Biochemist: The target is UPF0122 protein DWB64_02470, from Eubacteriales.

Target sequence: MIEKKLELTLLFDFYGELLTEKQEEVMSLYLIDDYGFVEIGENLSISRQAVYDKIKKSTKMLYDYEDRLGLVKRYNERQLKLMNVVSKLESLRAYQETDGLNDIIEEVQAILSL

Starting antibody Fv: VH: QVQLVQSGAEVKKPGSSVKVSCKASGGIIVEFDVSWVRQAPGQGLEWMGWINSFPERLNYAQKFQGRVIITADESSNTAYMELNSLKSEDTAVYYCAKAKENNDPFVLYFGIGALDIWGQGTMVTVSS VL: DIVLTQTPLSLPVSLGDQASISCRSSQSENEILQRYLRHWYLQKPGQSPKLLIYKASSRASGVPDRFSGSGSGTDFTLKISRVEAEDLGVYFCSQGNLDGTLTFGAGTKLELK

Modelled complex:
Amino acid sequence: MIEKKLELTLLFDFYGELLTEKQEEVMSLYLIDDYGFVEIGENLSISRQAVYDKIKKSTKMLYDYEDRLGLVKRYNERQLKLMNVVSKLESLRAYQETDGLNDIIEEVQAILSL
Amino acid sequence: QVQLVQSGAEVKKPGSSVKVSCKASGGIIVEFDVSWVRQAPGQGLEWMGWINSFPERLNYAQKFQGRVIITADESSNTAYMELNSLKSEDTAVYYCAKAKENNDPFVLYFGIGALDIWGQGTMVTVSS
Amino acid sequence: DIVLTQTPLSLPVSLGDQASISCRSSQSENEILQRYLRHWYLQKPGQSPKLLIYKASSRASGVPDRFSGSGSGTDFTLKISRVEAEDLGVYFCSQGNLDGTLTFGAGTKLELK
Repeated sequence: MIEKKLELTLLFDFYGELLTEKQEEVMSLYLIDDYGFVEIGENLSISRQAVYDKIKKSTKMLYDYEDRLGLVKRYNERQLKLMNVVSKLESLRAYQETDGLNDIIEEVQAILSL
Repeated sequence: QVQLVQSGAEVKKPGSSVKVSCKASGGIIVEFDVSWVRQAPGQGLEWMGWINSFPERLNYAQKFQGRVIITADESSNTAYMELNSLKSEDTAVYYCAKAKENNDPFVLYFGIGALDIWGQGTMVTVSS
Repeated sequence: DIVLTQTPLSLPVSLGDQASISCRSSQSENEILQRYLRHWYLQKPGQSPKLLIYKASSRASGVPDRFSGSGSGTDFTLKISRVEAEDLGVYFCSQGNLDGTLTFGAGTKLELK
């Protein structure tokens, strides 16, 4: 399995439904199913170059949406703040553990997994 | 296994340009974040710039802005670094290097990844 | 622009010694975020640099567990618990920046006494 393209996958998760059906199909094969350009071209009966061009155009549209809406940026900022809170709680727990700290840490970690 | 193979050594005169190639095998160059790093004789590493194609982004170190052009060509599976208006202090070994893919959810905030695969280097000598 | 100050510039050792190399950034970042920005490389004579440590403390493939990375605030450190002959060479720290640039330290030459 080829490594996940995390940045594009986040953009696709937030904005993929704003792409055309054809663009969404190509990007899903590329990002979710982890197909290479040749495999996508065989699947869709188009050339390797046409696959590359469509991914390039779709990627530009995803970034254009993020430039306007900032949903991925806001998600990342929220995640960083919550991770910092967990780090501080873990430091406090190491100093003197109390029963309530474990429950709070677990709750914040559950929010991070959303 | 991804490998990066660079073009051969070059001897250039001041004021001219050099274009170093970096061909990928075992991977697709436009899927990588590719950096160019140089090392003058007996000196440390100096980052020059990088390119990625998804998204299409270029970033150059301020020192090289206006003199360096970094490109990637999907059809030949090759990245290029062109340095213009060469000076004697541009004498160095020039490396291309691929960034390690980042699987963490915060890629938009983390800058350039670690450089895990390096080309063999290309010596560029600038002398009058 | 971020500056990385690497110390020492030369580190003479005997084989089997513990070695410690430090890198100081001119700017502080969020403690969590800094972990993703900081890396270490080894360049042996006549070779390209090779990644040793990425994300402050993760060892690259094939790197022995005698290498470890750590750090907090503006400082990060590479330690070698027991120096072997193949560890000799020049070590570079690096830090990625949020503006999409990368900075290297000046290097530390690990060499025999």

Every structure and outcome here is a computed prediction, not a measurement.

With each chain numbered sequentially, what do VH p.Arg57Phe, p.Asp104Ser and p.Leu108Pro do?

Structural biologist: They are predicted to impair binding, so the starting design stays the parent. In it, VH Arg57 forms a salt bridge with target Glu7, VH Leu108 rests against target Glu7 and Val72, and VH Asp104 has no stable partner. The variant cannot be placed reliably, and no single edit can be blamed.

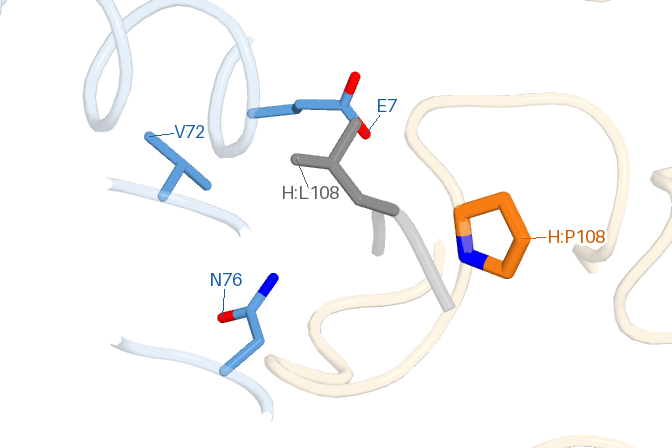
VH p.Leu108Pro, old side chain gray and new orange, with target Glu7, Val72 and Asn76 in blue. These views use one predicted model apiece and draw its polar contacts as dashes; the text goes by what most predictions agree on, which may be fewer bonds.

Biochemist: What about VH p.Pro55Ala with VL p.Leu98Arg?

Structural biologist: Computed binding goes up, and this becomes the parent. VH Ala55 keeps proline's contact with target Tyr63, while VL Arg98 pairs with target Glu77 where leucine had no steady contact. The antibody also shifts, giving up contacts with target Tyr30 and Phe37 and gaining others with Tyr52, Lys60 and Tyr63. Either edit could be responsible.

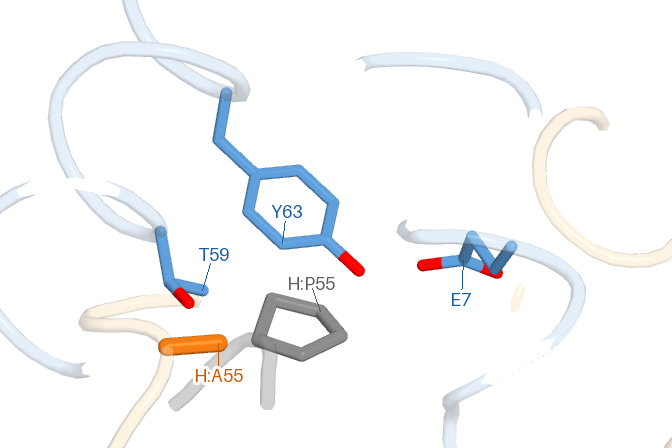
VH p.Pro55Ala with target Glu7, Thr59 and Tyr63.

Biochemist: And VH p.Tyr109Gly?

Structural biologist: It is predicted to be harmless, but is not kept. The tyrosine's packing against target Lys73 and hydrogen bond to Glu77 disappear. A new hydrogen bond from the VH Pro105 backbone to target Asn76 may compensate.

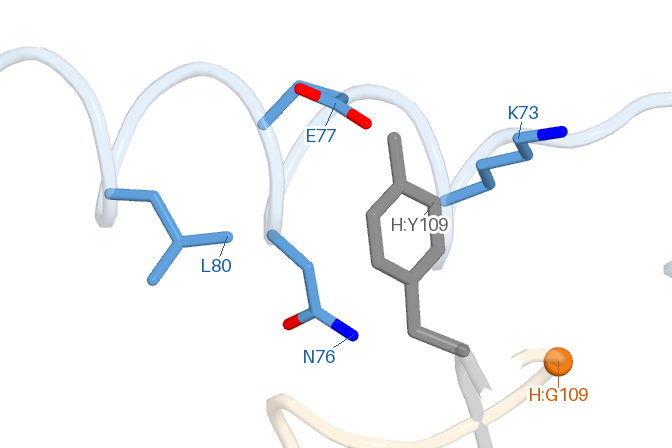
VH p.Tyr109Gly with target Lys73, Asn76 and Glu77.

Biochemist: How does VH p.Glu101Asp with VL p.Ile32Met fare?

Structural biologist: That variant is expected to be a weaker binder, so the parent stays. VH Asp101 still lies against target Glu3, and VL Met32 keeps target Met83 while reaching Asn84. These contacts don't explain the decline.

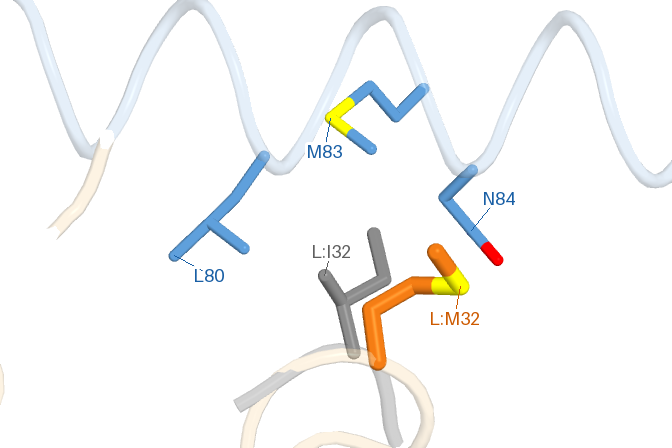
VL p.Ile32Met with target Leu80, Met83 and Asn84, the parent overlaid on the new pose.

Biochemist: What of VH p.Asp104Glu and p.Tyr109Phe with VL p.Asn30Tyr?

Structural biologist: Computed binding holds about level, and the parent is retained. Lacking the hydroxyl, VH Phe109 leaves target Lys73 and Glu77 for Glu7, Leu11, Tyr63 and Val72. The larger VL Tyr30 settles against target Leu80, Lys81 and Asn84, while VH Glu104 has no lasting contact. Elsewhere, VH Phe110 gains target Leu80 and VH Leu108 loses target Val72, so gains and losses may cancel.

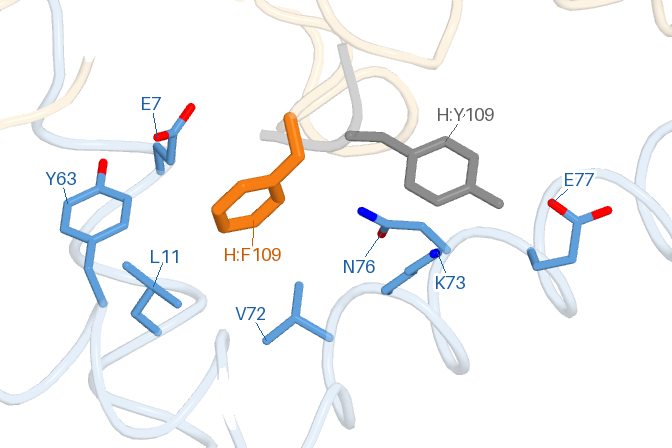
VH p.Tyr109Phe with target Glu7, Leu11, Tyr63, Val72, Lys73 and Glu77.

Biochemist: And VH p.Ile28Val, p.Glu31Ser and p.Leu108Ile?

Structural biologist: Together they are predicted to improve binding, and all enter the parent. VH Glu31 only grazed the target's N-terminus, whereas Ser31 hydrogen-bonds to the backbone of target Met1 and, through its own backbone, to that of Glu3. A small neutral residue plausibly fits better beside that acid, though its effect isn't isolated, and VH Glu101 now sits close to the same charge. VH Ile108 keeps target Glu7 but loses Glu66 and Val72. VH position 28 stays out of contact.

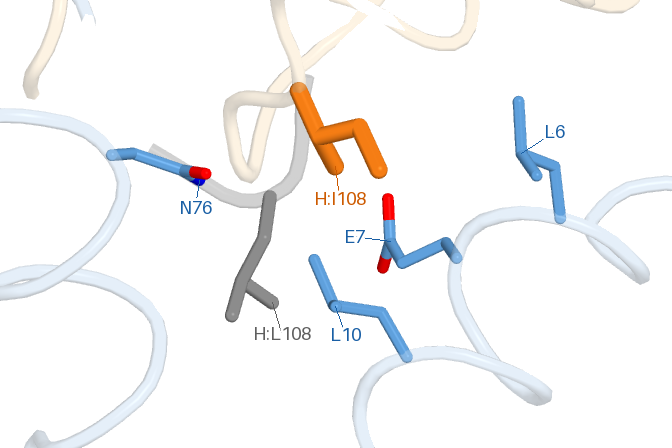
VH p.Leu108Ile with target Leu6, Glu7, Leu10 and Asn76, the parent overlaid on the new pose.

Biochemist: What does VH p.Asn52Phe do?

Structural biologist: It is predicted to be helpful and is carried forward. Asparagine only skimmed target Ile2 and Lys4, while phenylalanine packs against both and against Tyr63. The ring probably fills space between the target's N-terminal segment and that helix, burying nonpolar surface.

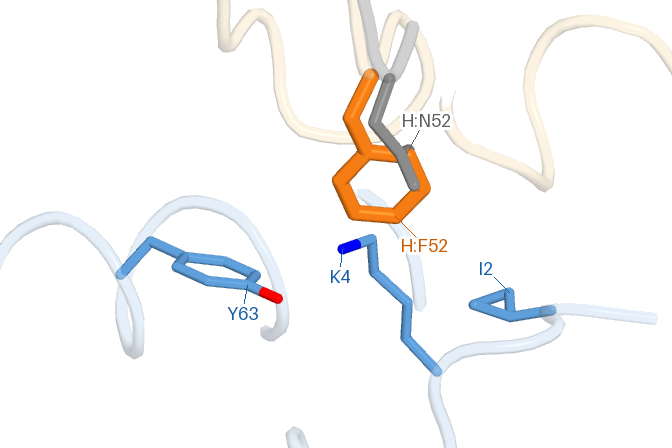
VH p.Asn52Phe with target Ile2, Lys4 and Tyr63.

Biochemist: How about VH p.Val107Thr with VL p.Arg98Ser?

Structural biologist: Predicted binding is much the same, and neither is kept. VH position 107 has no steady partner either way. VL Ser98 gives up the salt bridge to target Glu77 and merely brushes Lys73, suggesting that this bridge contributes little here.

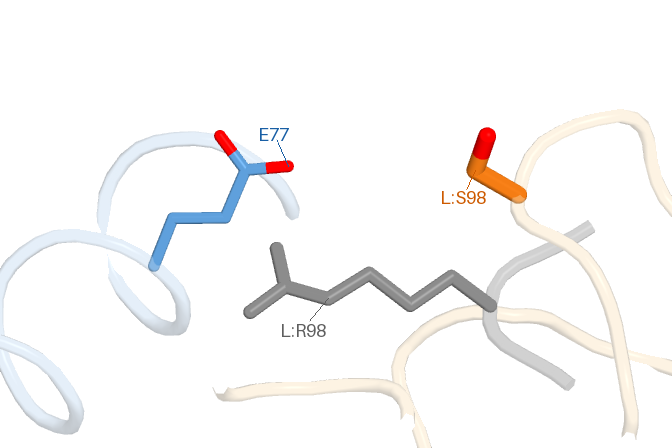
VL p.Arg98Ser with target Glu77.

Biochemist: And VH p.Arg57Gly?

Structural biologist: Computed binding goes down sharply, so arginine stays. In the parent it lies against target Tyr63 and forms a salt bridge with Asp67. Glycine has no side chain for either job and may loosen the loop. No dependable pose emerges.

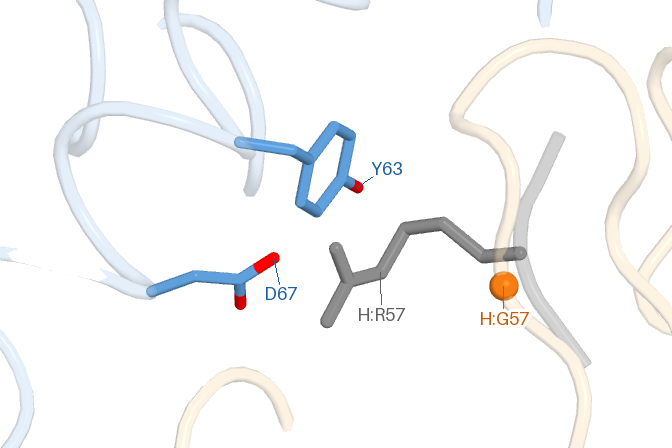
VH p.Arg57Gly with target Tyr63 and Asp67, the variant overlaid on the parent's pose.

Biochemist: What happens with VH p.Leu58Thr, p.Pro105Glu and p.Phe106Leu?

Structural biologist: They are predicted to be harmless overall, and the parent stands. VH Leu106 loses the ring's contacts with target Gln79, Leu80 and Met83. VH Glu105 just grazes target Leu6, where proline covered Leu6 and Leu10, and VH position 58 remains unengaged. VH Ile108 moves from target Glu7 to Asn76 and Leu80, perhaps offsetting the losses.

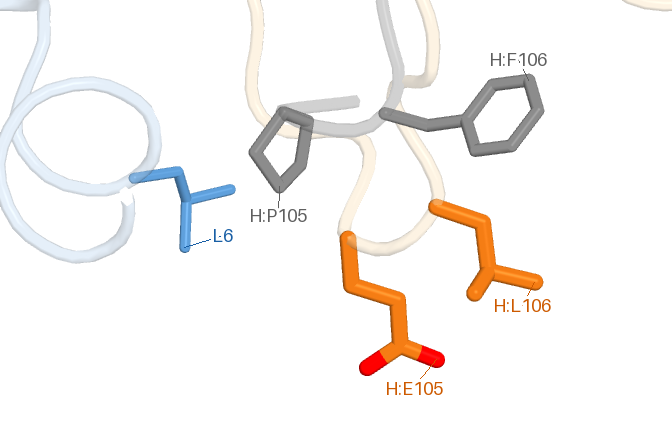
VH p.Phe106Leu and p.Pro105Glu with target Leu6, the parent overlaid on the new pose.

Biochemist: And VH p.Pro105Glu alone?

Structural biologist: Computed binding hardly moves, so the parent is unchanged. Glutamate loses proline's packing against target Leu6 and Leu10 and finds no stable replacement, so that packing appears dispensable.

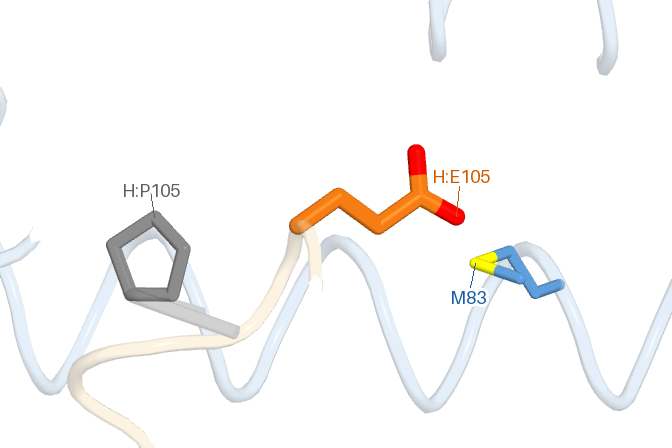
VH p.Pro105Glu with target Met83, the parent overlaid on the new pose.

Biochemist: What about VH p.Arg57Pro?

Structural biologist: The variant is predicted to bind far worse and is dropped. Its placement is uncertain, but proline lacks arginine's reach along target Tyr63 and its charge for Asp67. Since flexible glycine and rigid proline both fare badly, losing the arginine side chain is the likely common cause.

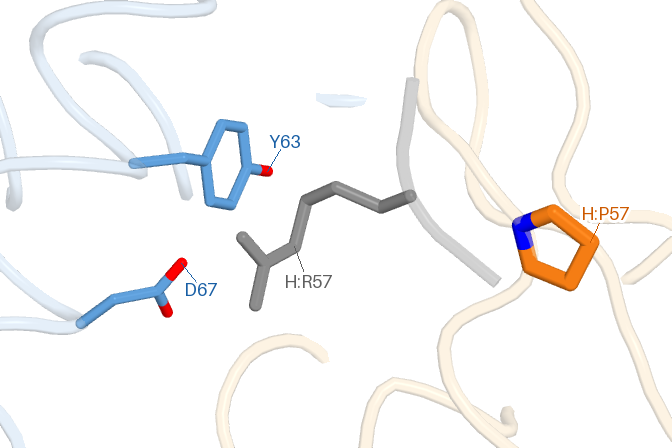
VH p.Arg57Pro with target Tyr63 and Asp67, the variant overlaid on the parent's pose.

Biochemist: How do VH p.Phe52Ile, p.Lys98Ile and p.Glu101Asn fare?

Structural biologist: This is expected to be a much weaker binder, and the parent stays. VH Ile52 loses the ring's contacts with target Ile2, Lys4 and Tyr63, and VH Ile98 loses lysine's salt bridge to target Glu3. VH Asn101 removes a like-charge pairing with target Glu3, bonds to its backbone and touches Ile2, apparently without making up the difference. VH Ser31, Phe54 and Glu74 also lose contacts, so the damage may be shared.

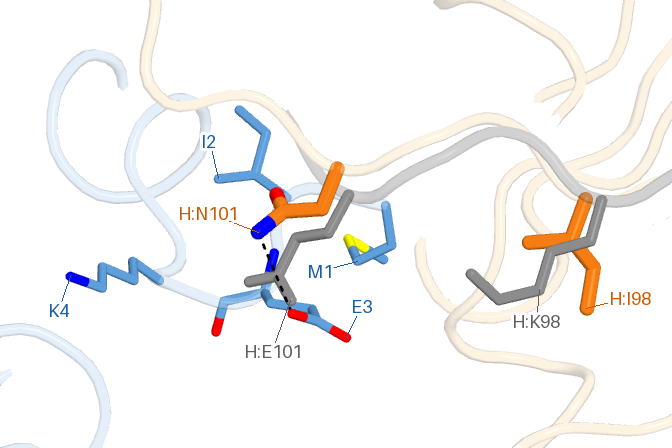
VH p.Glu101Asn and p.Lys98Ile with target Met1, Ile2, Glu3 and Lys4.

Biochemist: And VH p.Asp33Ile, p.Glu101Pro and p.Pro105Tyr?

Structural biologist: The set is predicted to be harmful and is not kept. VH Ile33 loses aspartate's salt bridge to target Lys4. VH Pro101 still meets target Glu3, now without the like charge, and VH Tyr105 only skims target Leu6, Leu10 and Asn76. The lost bridge is a plausible cause, but no variant isolates it.

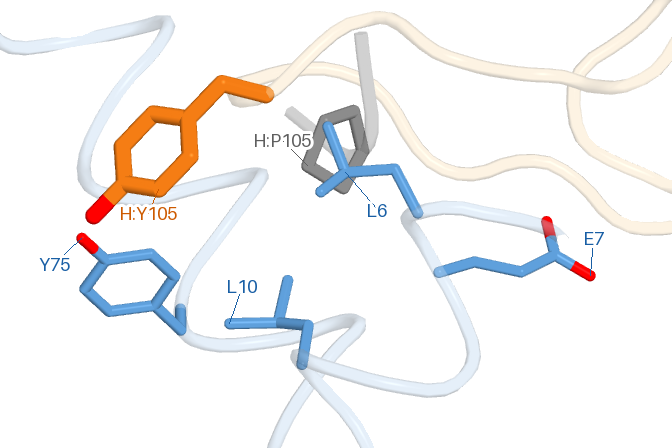
VH p.Pro105Tyr with target Leu6, Glu7, Leu10 and Tyr75.

Biochemist: What of VH p.Phe54Val, p.Ala55Asp and p.Ile108Lys?

Structural biologist: Computed binding goes down steeply, leaving the parent in place. There, VH Phe54 nestles among target Ile2, Tyr52, Ile55, Lys56 and Thr59, VH Ala55 meets target Tyr63, and VH Ile108 meets target Glu7, Leu10 and Val72. Removing the ring and adding charges probably disrupts this largely nonpolar packing, though the variant has no trustworthy pose to inspect.

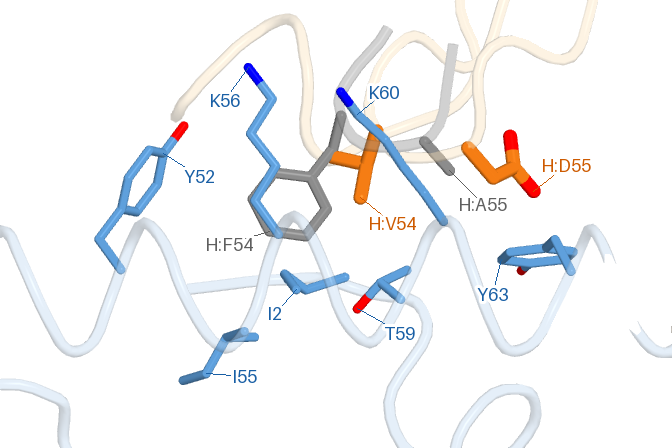
VH p.Phe54Val and p.Ala55Asp with target Ile2, Tyr52, Ile55, Lys56, Thr59 and Tyr63, the variant overlaid on the parent's pose.

Biochemist: And VH p.Arg57Leu and p.Phe106His with VL p.Ile32Met?

Structural biologist: They are predicted to impair binding, and none is kept. VH Leu57 retains target Tyr63 but cannot pair with Asp67. VH His106 trades packing against target Gln79, Leu80 and Met83 for glancing contacts, and VL Met32 keeps target Leu80 but loses Met83. VH Phe52 also loses target Ile2. New contacts from VH Val28 and Val107 seem insufficient to compensate.

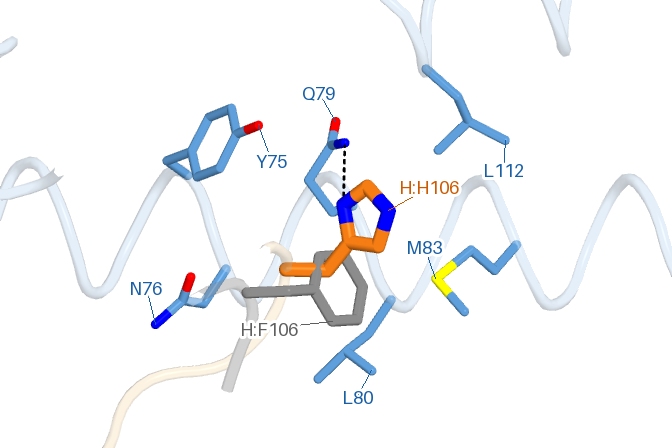
VH p.Phe106His with target Tyr75, Asn76, Gln79, Leu80, Met83 and Leu112.

Biochemist: Which design comes out best?

Structural biologist: The one carrying VH p.Ile28Val, p.Glu31Ser, p.Asn52Phe, p.Pro55Ala and p.Leu108Ile with VL p.Leu98Arg. It is predicted to bind far better than the start, with moderate confidence in the modelled interface.

Its sequence: VH: QVQLVQSGAEVKKPGSSVKVSCKASGGVIVSFDVSWVRQAPGQGLEWMGWIFSFAERLNYAQKFQGRVIITADESSNTAYMELNSLKSEDTAVYYCAKAKENNDPFVIYFGIGALDIWGQGTMVTVSS VL: DIVLTQTPLSLPVSLGDQASISCRSSQSENEILQRYLRHWYLQKPGQSPKLLIYKASSRASGVPDRFSGSGSGTDFTLKISRVEAEDLGVYFCSQGNRDGTLTFGAGTKLELK

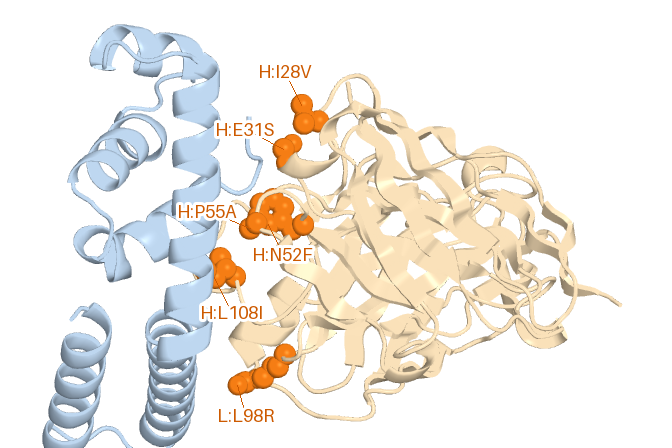
The final complex, target pale blue and binder pale orange, with side chains that differ from the start as orange spheres.

Biochemist: So what does this target want from a binder?

Structural biologist: The predictions most clearly favor an aromatic ring at VH 52, against target Ile2, Lys4 and Tyr63, and arginine at VH 57, spanning target Tyr63 and Asp67. Combined edits lend less certain support to a small polar residue at VH 31, a ring at VH 54, nonpolar side chains at VH 55 and 108, and the charges of VH Asp33 and Lys98 opposite target Lys4 and Glu3.

VH 105, VH 109 and VL 98 appear more tolerant, despite their contacts. The predictions argue against glycine or proline at VH 57 and, more tentatively, against shrinking the rings at VH 52 and 54, putting charges at VH 55 and 108, or removing the salt bridges to the target's N-terminal segment.